Minibinder design against a bacterial polymerase nucleotidyl transferase domain-containing protein

An exposed leucine, sitting where a loop runs into a helix, marks this site on the target, a bacterial polymerase nucleotidyl transferase domain-containing protein. More leucines and a row of acidic side chains follow it along the helix. All structures here are computed, and each effect comes from comparing predicted interfaces rather than from measurement.

Target sequence: MMLREQQKVNLKIILTERLKISYSEIAEFCQRWNITELALFGSVLREDFHPNSDIDILVVYDSSCQLTLSKLLDMQEELEIKFGRAVDLVEKAMIKNPYRLANILNTYQVIYAKQ

Starting minibinder, 72 residues: MPLSRLELKALVRKKIRSYLADFSARHGLSSGTVSPLIEDYYPDHVIVRLRFRNDDGDPIDAVMTIPREELQ

Here is the predicted structure of the unmutated complex.
Amino acid sequence: MMLREQQKVNLKIILTERLKISYSEIAEFCQRWNITELALFGSVLREDFHPNSDIDILVVYDSSCQLTLSKLLDMQEELEIKFGRAVDLVEKAMIKNPYRLANILNTYQVIYAKQ
Amino acid sequence: MPLSRLELKALVRKKIRSYLADFSARHGLSSGTVSPLIEDYYPDHVIVRLRFRNDDGDPIDAVMTIPREELQ
């Protein structure tokens, strides 16, 4: 069983049609905020995505940097302006619920990774 | 008139920023600790869960309950 394969929508379609953002804009955002990995998860990757769906985003920060709550709120706000949609932004290392983490890691799709 | 999802989150974020400023002032916290922002939406309120760390690195949990009438 490969539910992720059955539920996946092409990444190019997601970026251009659902997020209306280029890969280079995502890379610029990640570089500016010291994000080493950015991934999508949740309904944005699936066929049941609709106009009122949130954009669920998982990030990994540079281990040499500190993420404050104020920065997290600013990042979330910036992404909401870019996407015109509500954004649920989470940092991978701070997810306490192991079932939520496992579900995300089984279904997510990375769109930016620092080289 | 119901708020859009985006408008609702923006109002909740505004409440979080106000709470954060007041909380930091009361506890003398320096910046540098991040918690996942966890928001649970119910018909009559929103619960926001925050975790800070004090100067010794110990976690401090905070829970905000925001009545929906304050999100207008």
């Amino acid at each position: 069983m490969m539910l992720r394969e059955q539920q996946k929508v092409n990444l190019k379609i997601i970026l251009t049609e659902r997020l209306k953002i280029s890969y280079s804009e995502i890379a610029e955002f990640c570089q500016r905020w010291n994000i080493t990995e950015l991934a999508l998860f949740g309904s944005v990757l699936r066929e049941d995505f609709h106009p009122n769906s949130d954009i669920d985003i998982l990030v990994v920060y540079d281990s040499s940097c500190q993420l404050t709550l104020s920065k997290l709120l600013d990042m979330q706000e910036e992404l909401e302006i870019k996407f015109g949609r509500a954004v649920d932004l989470v940092e991978k290392a701070m997810i306490k619920n192991p079932y939520r983490l496992a579900n995300i890691l089984n279904t997510y799709q990375v769109i930016y990774a620092k080289q | 008139m119901p708020l859009s999802r985006l408008e609702l989150k923006a109002l909740v974020r505004k409440k979080i920023r106000s709470y954060l400023a007041d909380f930091s002032a009361r506890h003398g916290l320096s910046s540098g600790t991040v918690s996942p922002l966890i928001e649970d939406y119910y018909p009559d309120h929103v619960i926001v869960r925050l975790r800070f760390r004090n100067d010794d690195g110990d976690p401090i949990d905070a829970v905000m309950t925001i009545p929906r009438e304050e999100l207008q």

The binder lays its first helix across the target's L69, L73, D74, E77 and E80, while a binder loop pairs with the backbone of target L67. Every substitution is in the binder, and each mutant is made from and compared with the template, meaning the best design so far.

L6Y changes a first-helix leucine that rests against target E80 and G84. With L6Y, affinity for the target will probably fall sharply. The mutant has no reliable docked position, which suggests that a bulky tyrosine ring does not fit where the leucine lies close to the target backbone.

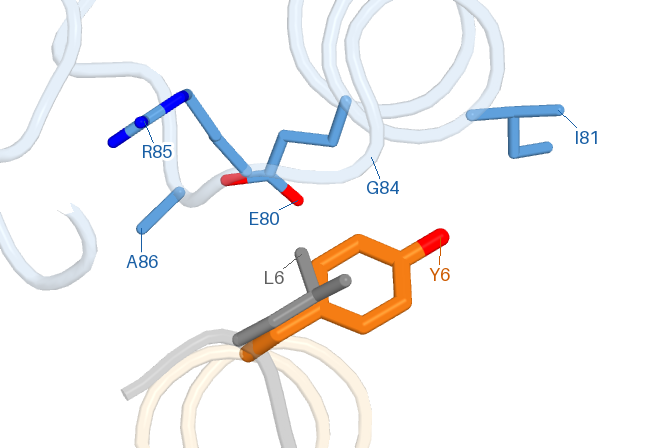
L6Y beside target E80, G84 and R85, with the old side chain in gray, the new one in orange and target residues in blue. Dashes in these pictures mark polar contacts in a single prediction; a bond that most other predictions lack is treated as absent in the text.

L37H/L50A alters two strand leucines: L37 grazes target L69, L72 and L73, and L50 sits against L69. The double substitution is predicted to compromise affinity severely, and no convincing complex forms. A polar histidine and a short alanine probably cover the target's leucines poorly, though their effects cannot be separated.

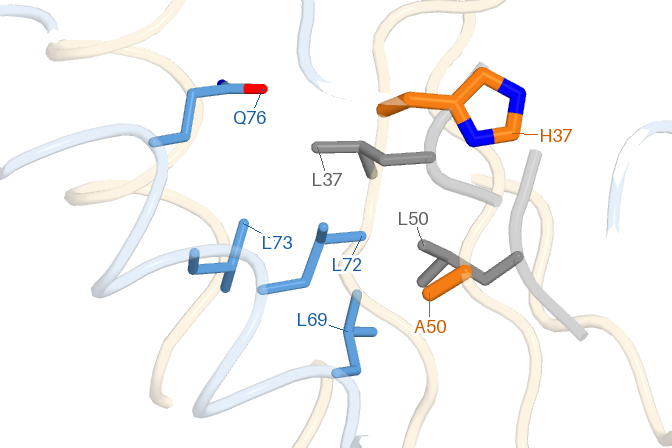
L37H/L50A near target L69, L72, L73 and Q76.

R13L replaces a first-helix arginine that lies along target L73 and E77 and forms a salt bridge with E80. Checked in silico, R13L looks like a major downgrade. The binder can no longer be placed with confidence. Leucine could preserve some nonpolar contact, but it offers the acidic side chains no opposite charge, which is the likely problem.

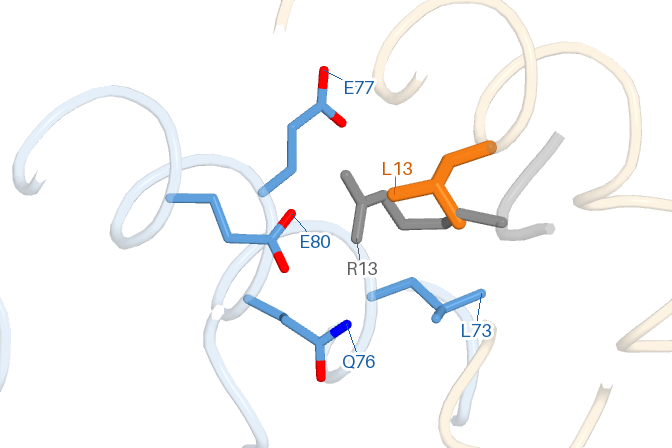
R13L with target L73, Q76, E77 and E80.

R17N, one helical turn along, replaces an arginine that contacts target L73 and forms salt bridges with D74 and E77. The R17N mutant is expected to bind far worse, and its docking is uncertain. Asparagine is presumably too short to span the two carboxylates, and it has no charge to attract them.

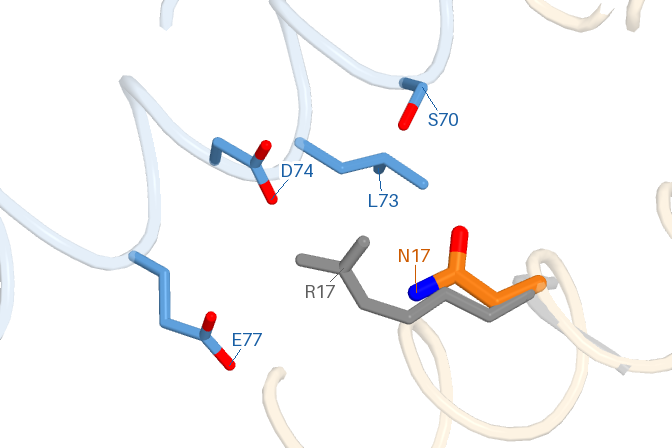
R17N with target L73, D74 and E77.

T33L changes a loop threonine that only brushes target L67, T68 and L69. On the matter of T33L, predicted binding improves. The new leucine nestles against target L69, L72 and M94, and its backbone hydrogen-bonds to that of L67. A longer nonpolar side chain seems to anchor the loop on this hydrophobic patch. The mutant becomes the template.

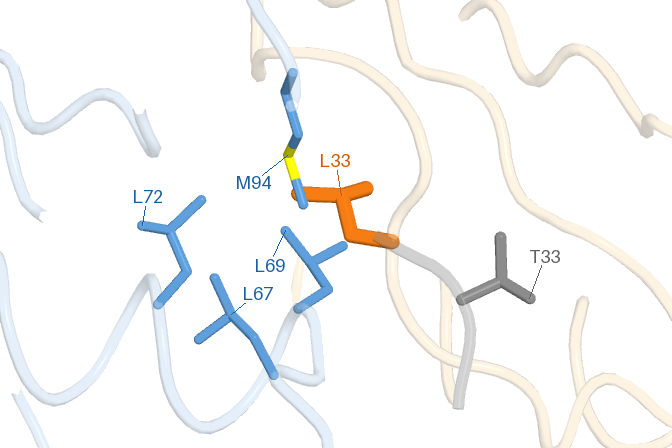
T33L among target L67, L69, L72 and M94.

R17P/L20Y changes the arginine paired with target D74 and E77, along with a first-helix leucine that touches target L69. In the event of R17P/L20Y, affinity will probably drop steeply. No dependable binding mode emerges. Proline removes the charge and tends to break helices, which could account for the loss, so the tyrosine cannot be judged separately.

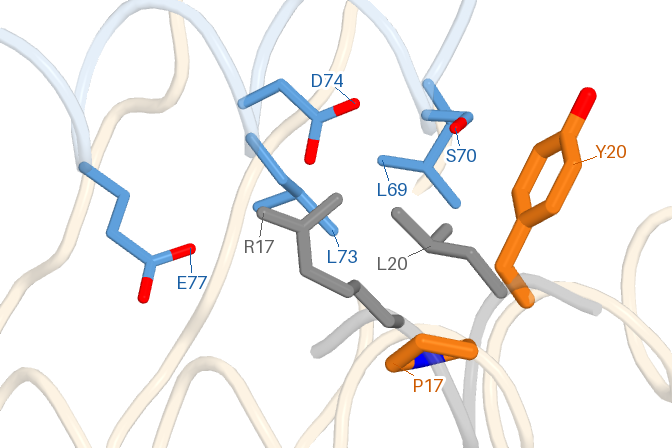
R17P/L20Y facing target L69, L73, D74 and E77.

L20P changes only that leucine next to target L69. The substitution compromises modelled affinity. P20 has no lasting contact with the target and the binder shifts: its L33 and P36 leave target M94, while its K9 gains a salt bridge with target E80. Proline probably distorts the helix as well as giving up the contact with L69.

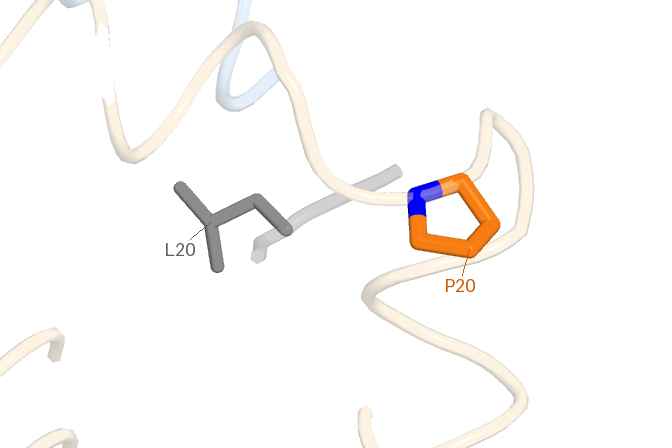
L20P, with no target residue near enough to be drawn.

A25K/S31K puts lysines at a helix position with no regular target contact and a loop position that skims target Q66. In silico, the pair looks like a wash. K25 stays clear of the target and K31 still only skims Q66, so the added charges apparently find no partner. Neither is kept.

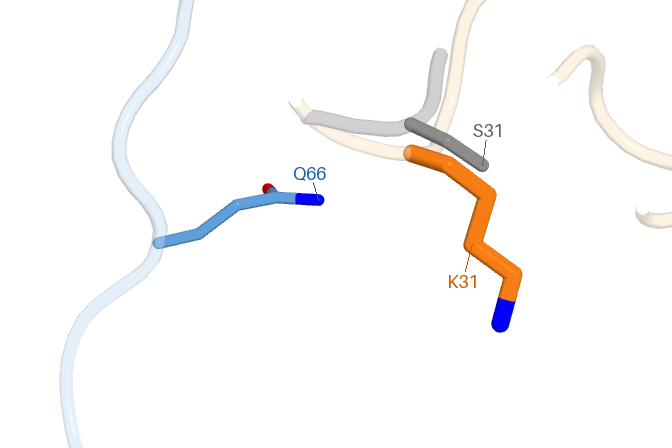
S31K beside target Q66.

G32S adds a side chain to a loop glycine in faint contact with target Q66 and L67. The G32S mutant is predicted to bind about as well as the template. The serine leans on Q66 and hydrogen-bonds to it, but such a bond may gain little over the bonds to water that it replaces. The template keeps its glycine.

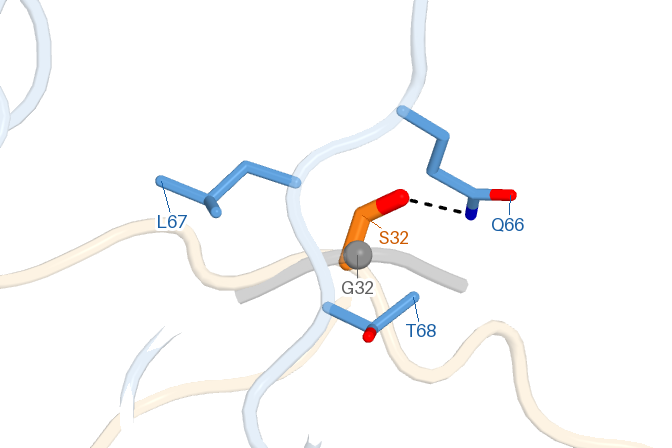
G32S with target Q66, L67 and T68.

R17Y puts an aromatic ring in place of the arginine that meets target L73, D74 and E77. As for R17Y, computed binding suffers badly, with no well-defined complex. Since a large neutral residue fares as poorly as the small neutral asparagine, the lost charge is a likelier cause than size alone.

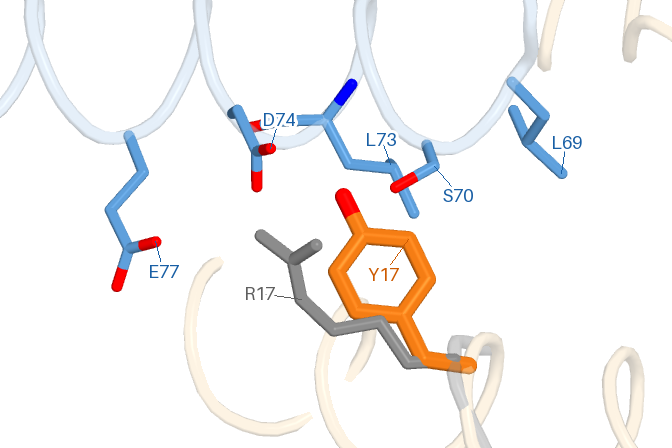
R17Y near target L69, L73, D74 and E77.

R5F/G32Q/L37N spans three parts of the binder. Helix residue R5 forms a salt bridge with target D54, loop residue G32 brushes Q66 and L67, and strand residue L37 lightly meets L69, L72, L73 and Q76. With these substitutions, affinity will probably decrease greatly. The binder finds no trustworthy placement. Losing the salt bridge and bringing a polar amide up to the target's leucines are both plausible causes.

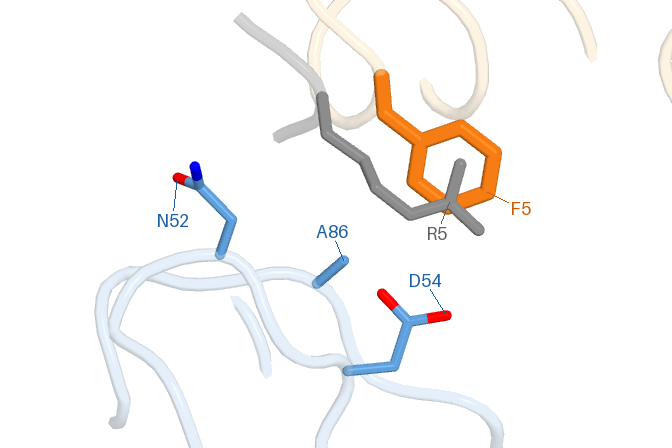
R5F with target N52, D54 and A86.

I16W/L33F/S35I enlarges three residues. Helix residue I16 rests on target L73, loop residue L33 holds L67, L69, L72 and M94, and strand residue S35 just reaches M94. The combination is predicted to compromise affinity heavily, leaving the docking unresolved. The extra bulk may crowd the interface, but no single substitution can be blamed.

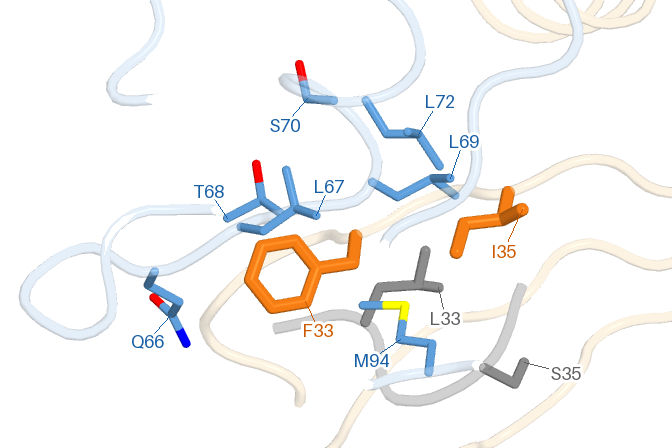
L33F and S35I near target L67, L69, L72 and M94.

R5N changes only the helix arginine paired with target D54. Checked computationally, it looks like a large downgrade. No credible complex results, which suggests that the salt bridge at this end of the helix matters in its own right and that a short neutral amide cannot stand in for it.

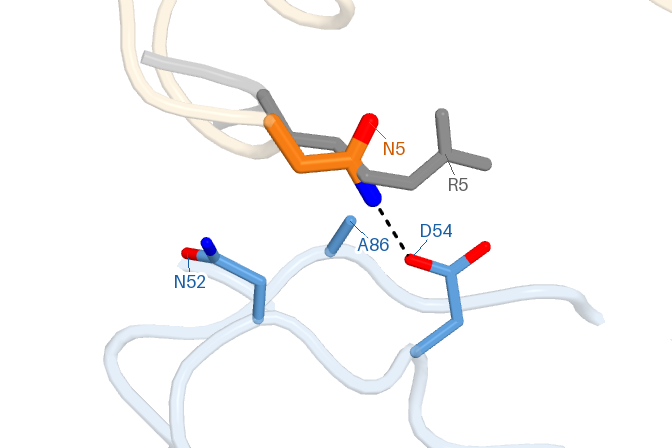
R5N beside target N52, D54 and A86.

S30G trims a loop serine that makes no consistent contact with the target. The S30G mutant is expected to bind about equally well. The glycine comes just within reach of target Q66, probably too marginal a contact to matter, and it is not carried forward.

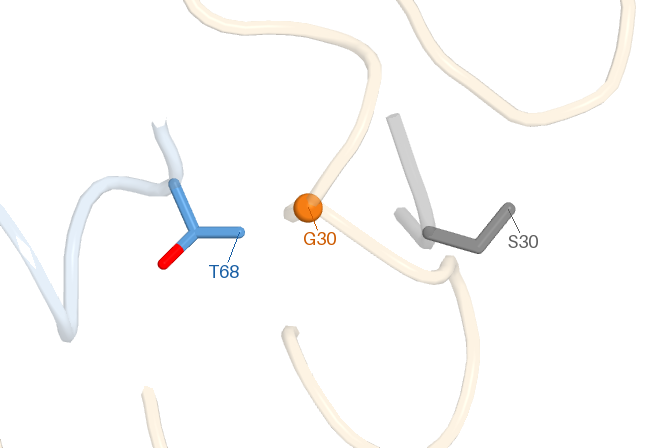
S30G with target T68.

R17H/G32H/L33I alters the arginine bridging target D74 and E77, the glycine near Q66 and L67, and the leucine seated on L69, L72 and M94. With this set, predicted binding suffers greatly, and the binder's position becomes uncertain. Histidine is short and mostly uncharged at neutral pH, so the result fits the other losses of R17. What the two loop substitutions contribute is unknown.

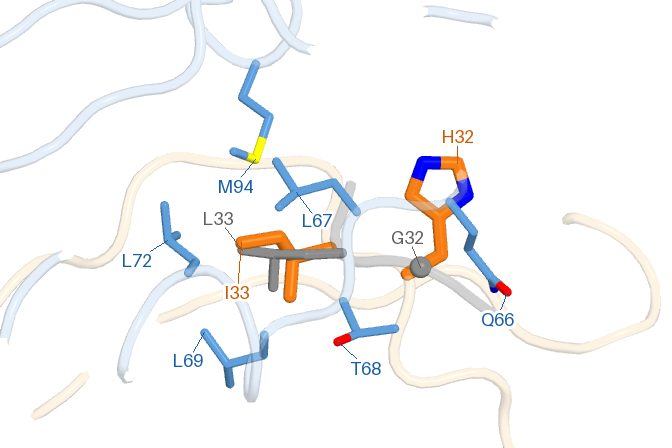
L33I and G32H near target Q66, L67, L69, L72 and M94.

L20F/V34I enlarges the helix leucine on target L69 and a loop valine that grazes target M94. In the event of L20F/V34I, affinity will probably increase. F20 and I34 keep the same partners, while elsewhere binder K9 gains a salt bridge with target E80 and binder L33 loses its hold on M94. The phenyl ring may cover L69 more fully, but the contacts do not show which substitution helps. Both join T33L in the template.

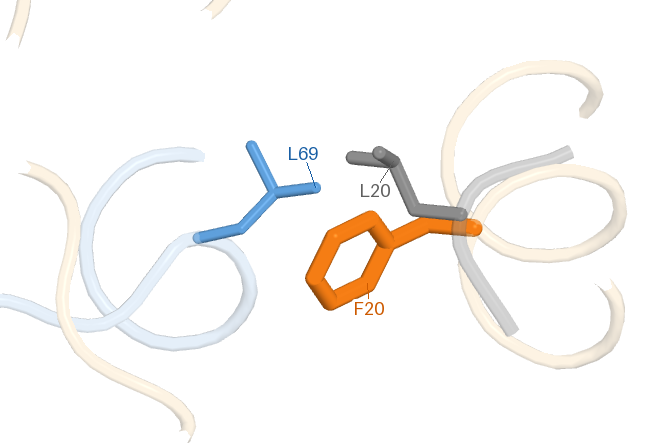
L20F beside target L69.

E70S replaces a loop glutamate near the binder's C terminus that has no persistent target contact. The substitution is predicted to leave affinity about where it is. The serine does not engage the target either, as seems natural so far from the interface, and the template is unchanged.

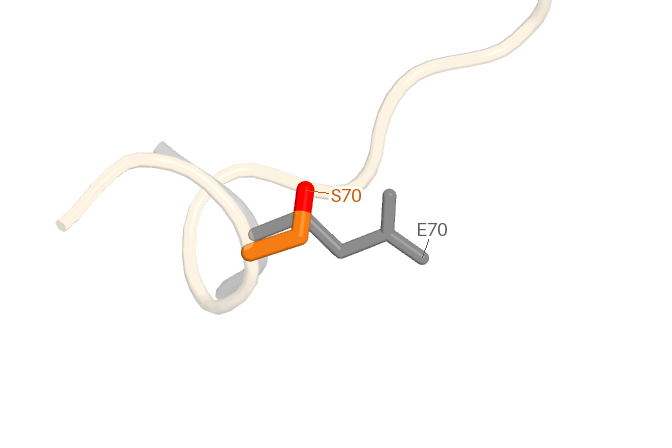
E70S, with no target residue near enough to be drawn.

I16V/R17D/P36I changes the helix isoleucine on target L69 and L73, the arginine paired with D74 and E77, and a strand proline against M94. Checked in silico, it looks like a severe downgrade. There is no reliable bound arrangement. Aspartate would face two like charges on the target, making repulsion a likely cause, though the other substitutions may add to it.

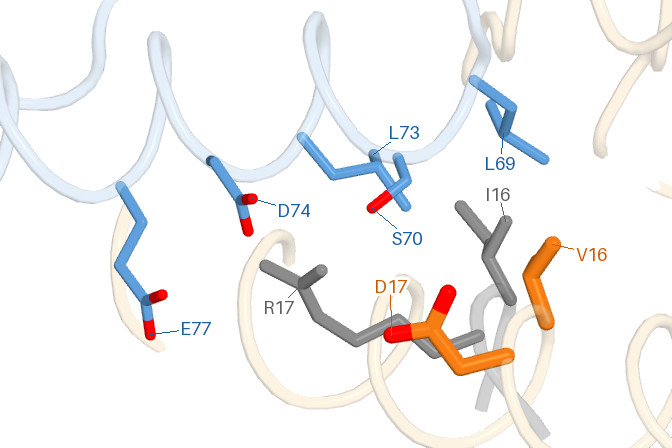
R17D and I16V facing target L69, L73, D74 and E77.

Y19F/S31G/P36E alters a helix tyrosine with no stable target contact, a loop serine that brushes target L67 and T68, and the proline against M94. This mutant is predicted to bind far better. The new residues touch little themselves: F19 stays off the target, G31 skims T68, and E36 lightly meets M94 and K96. The loop, however, changes its pairing. Binder G32 now makes a backbone hydrogen bond with target L69, and binder I34 takes over the backbone bond to L67 from L33, which moves from target T68 to Q66. The salt bridge from binder K9 to target E80 is lost. Adding a glycine and removing a proline may free the loop to lie along the target backbone, although no substitution is tested alone. All three are kept.

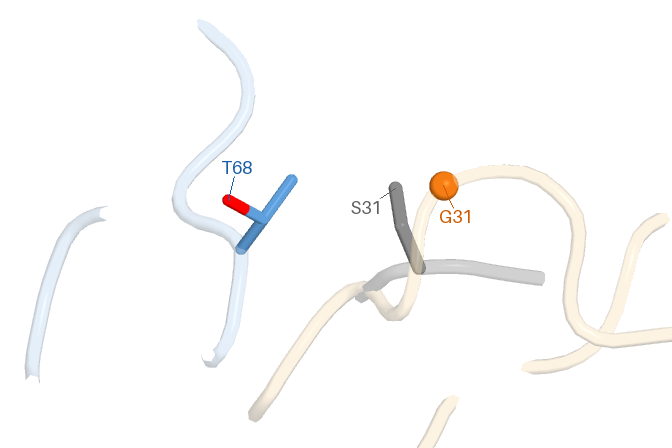
S31G beside target T68.

This last template is the best design overall. It carries Y19F/L20F/S31G/T33L/V34I/P36E, has a confidently modelled interface, and is predicted to bind far better than the starting minibinder.

Final sequence: MPLSRLELKALVRKKIRSFFADFSARHGLSGGLISELIEDYYPDHVIVRLRFRNDDGDPIDAVMTIPREELQ

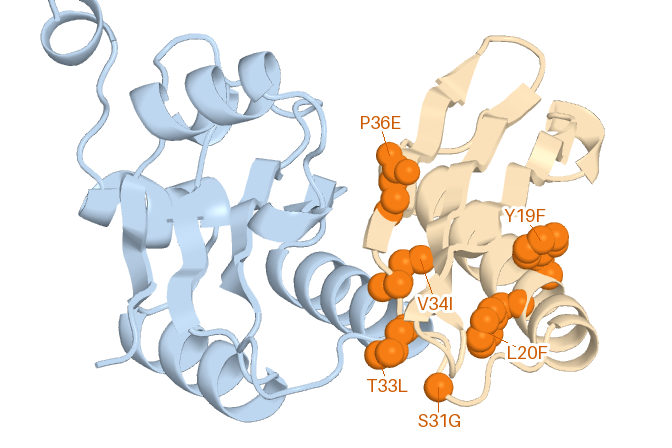
The whole final complex, with the target in pale blue, the binder in pale orange and the side chains that differ from the start as orange spheres.

Against this target, the predictions favor a binder helix that presents long, positively charged side chains to the acidic residues: R5 to target D54, R13 to E80, and R17 to D74 and E77. Every replacement tried for these arginines is very costly in the models, including single substitutions at each. Between them, leucine is preferred to tyrosine at binder position 6, and binder K9 hydrogen-bonds to the backbone of target V87.

The predictions also favor nonpolar cover for the target's leucines. Binder I16, F20, I34, L50 and F52 surround target L69, binder I16 also meets L73, and binder L37 lies on L72. The binder loop does best with leucine at 33 and with the backbones of G32 and I34 paired to target L69 and L67, an arrangement that appears with Y19F/S31G/P36E. The substitutions tried at binder positions 25, 30 and 70 bring no evident gain. The things to avoid are neutral or acidic residues in place of the three arginines, proline within the first helix and, on the weaker evidence of combined substitutions, polar, undersized or very bulky side chains over the target's leucine patch.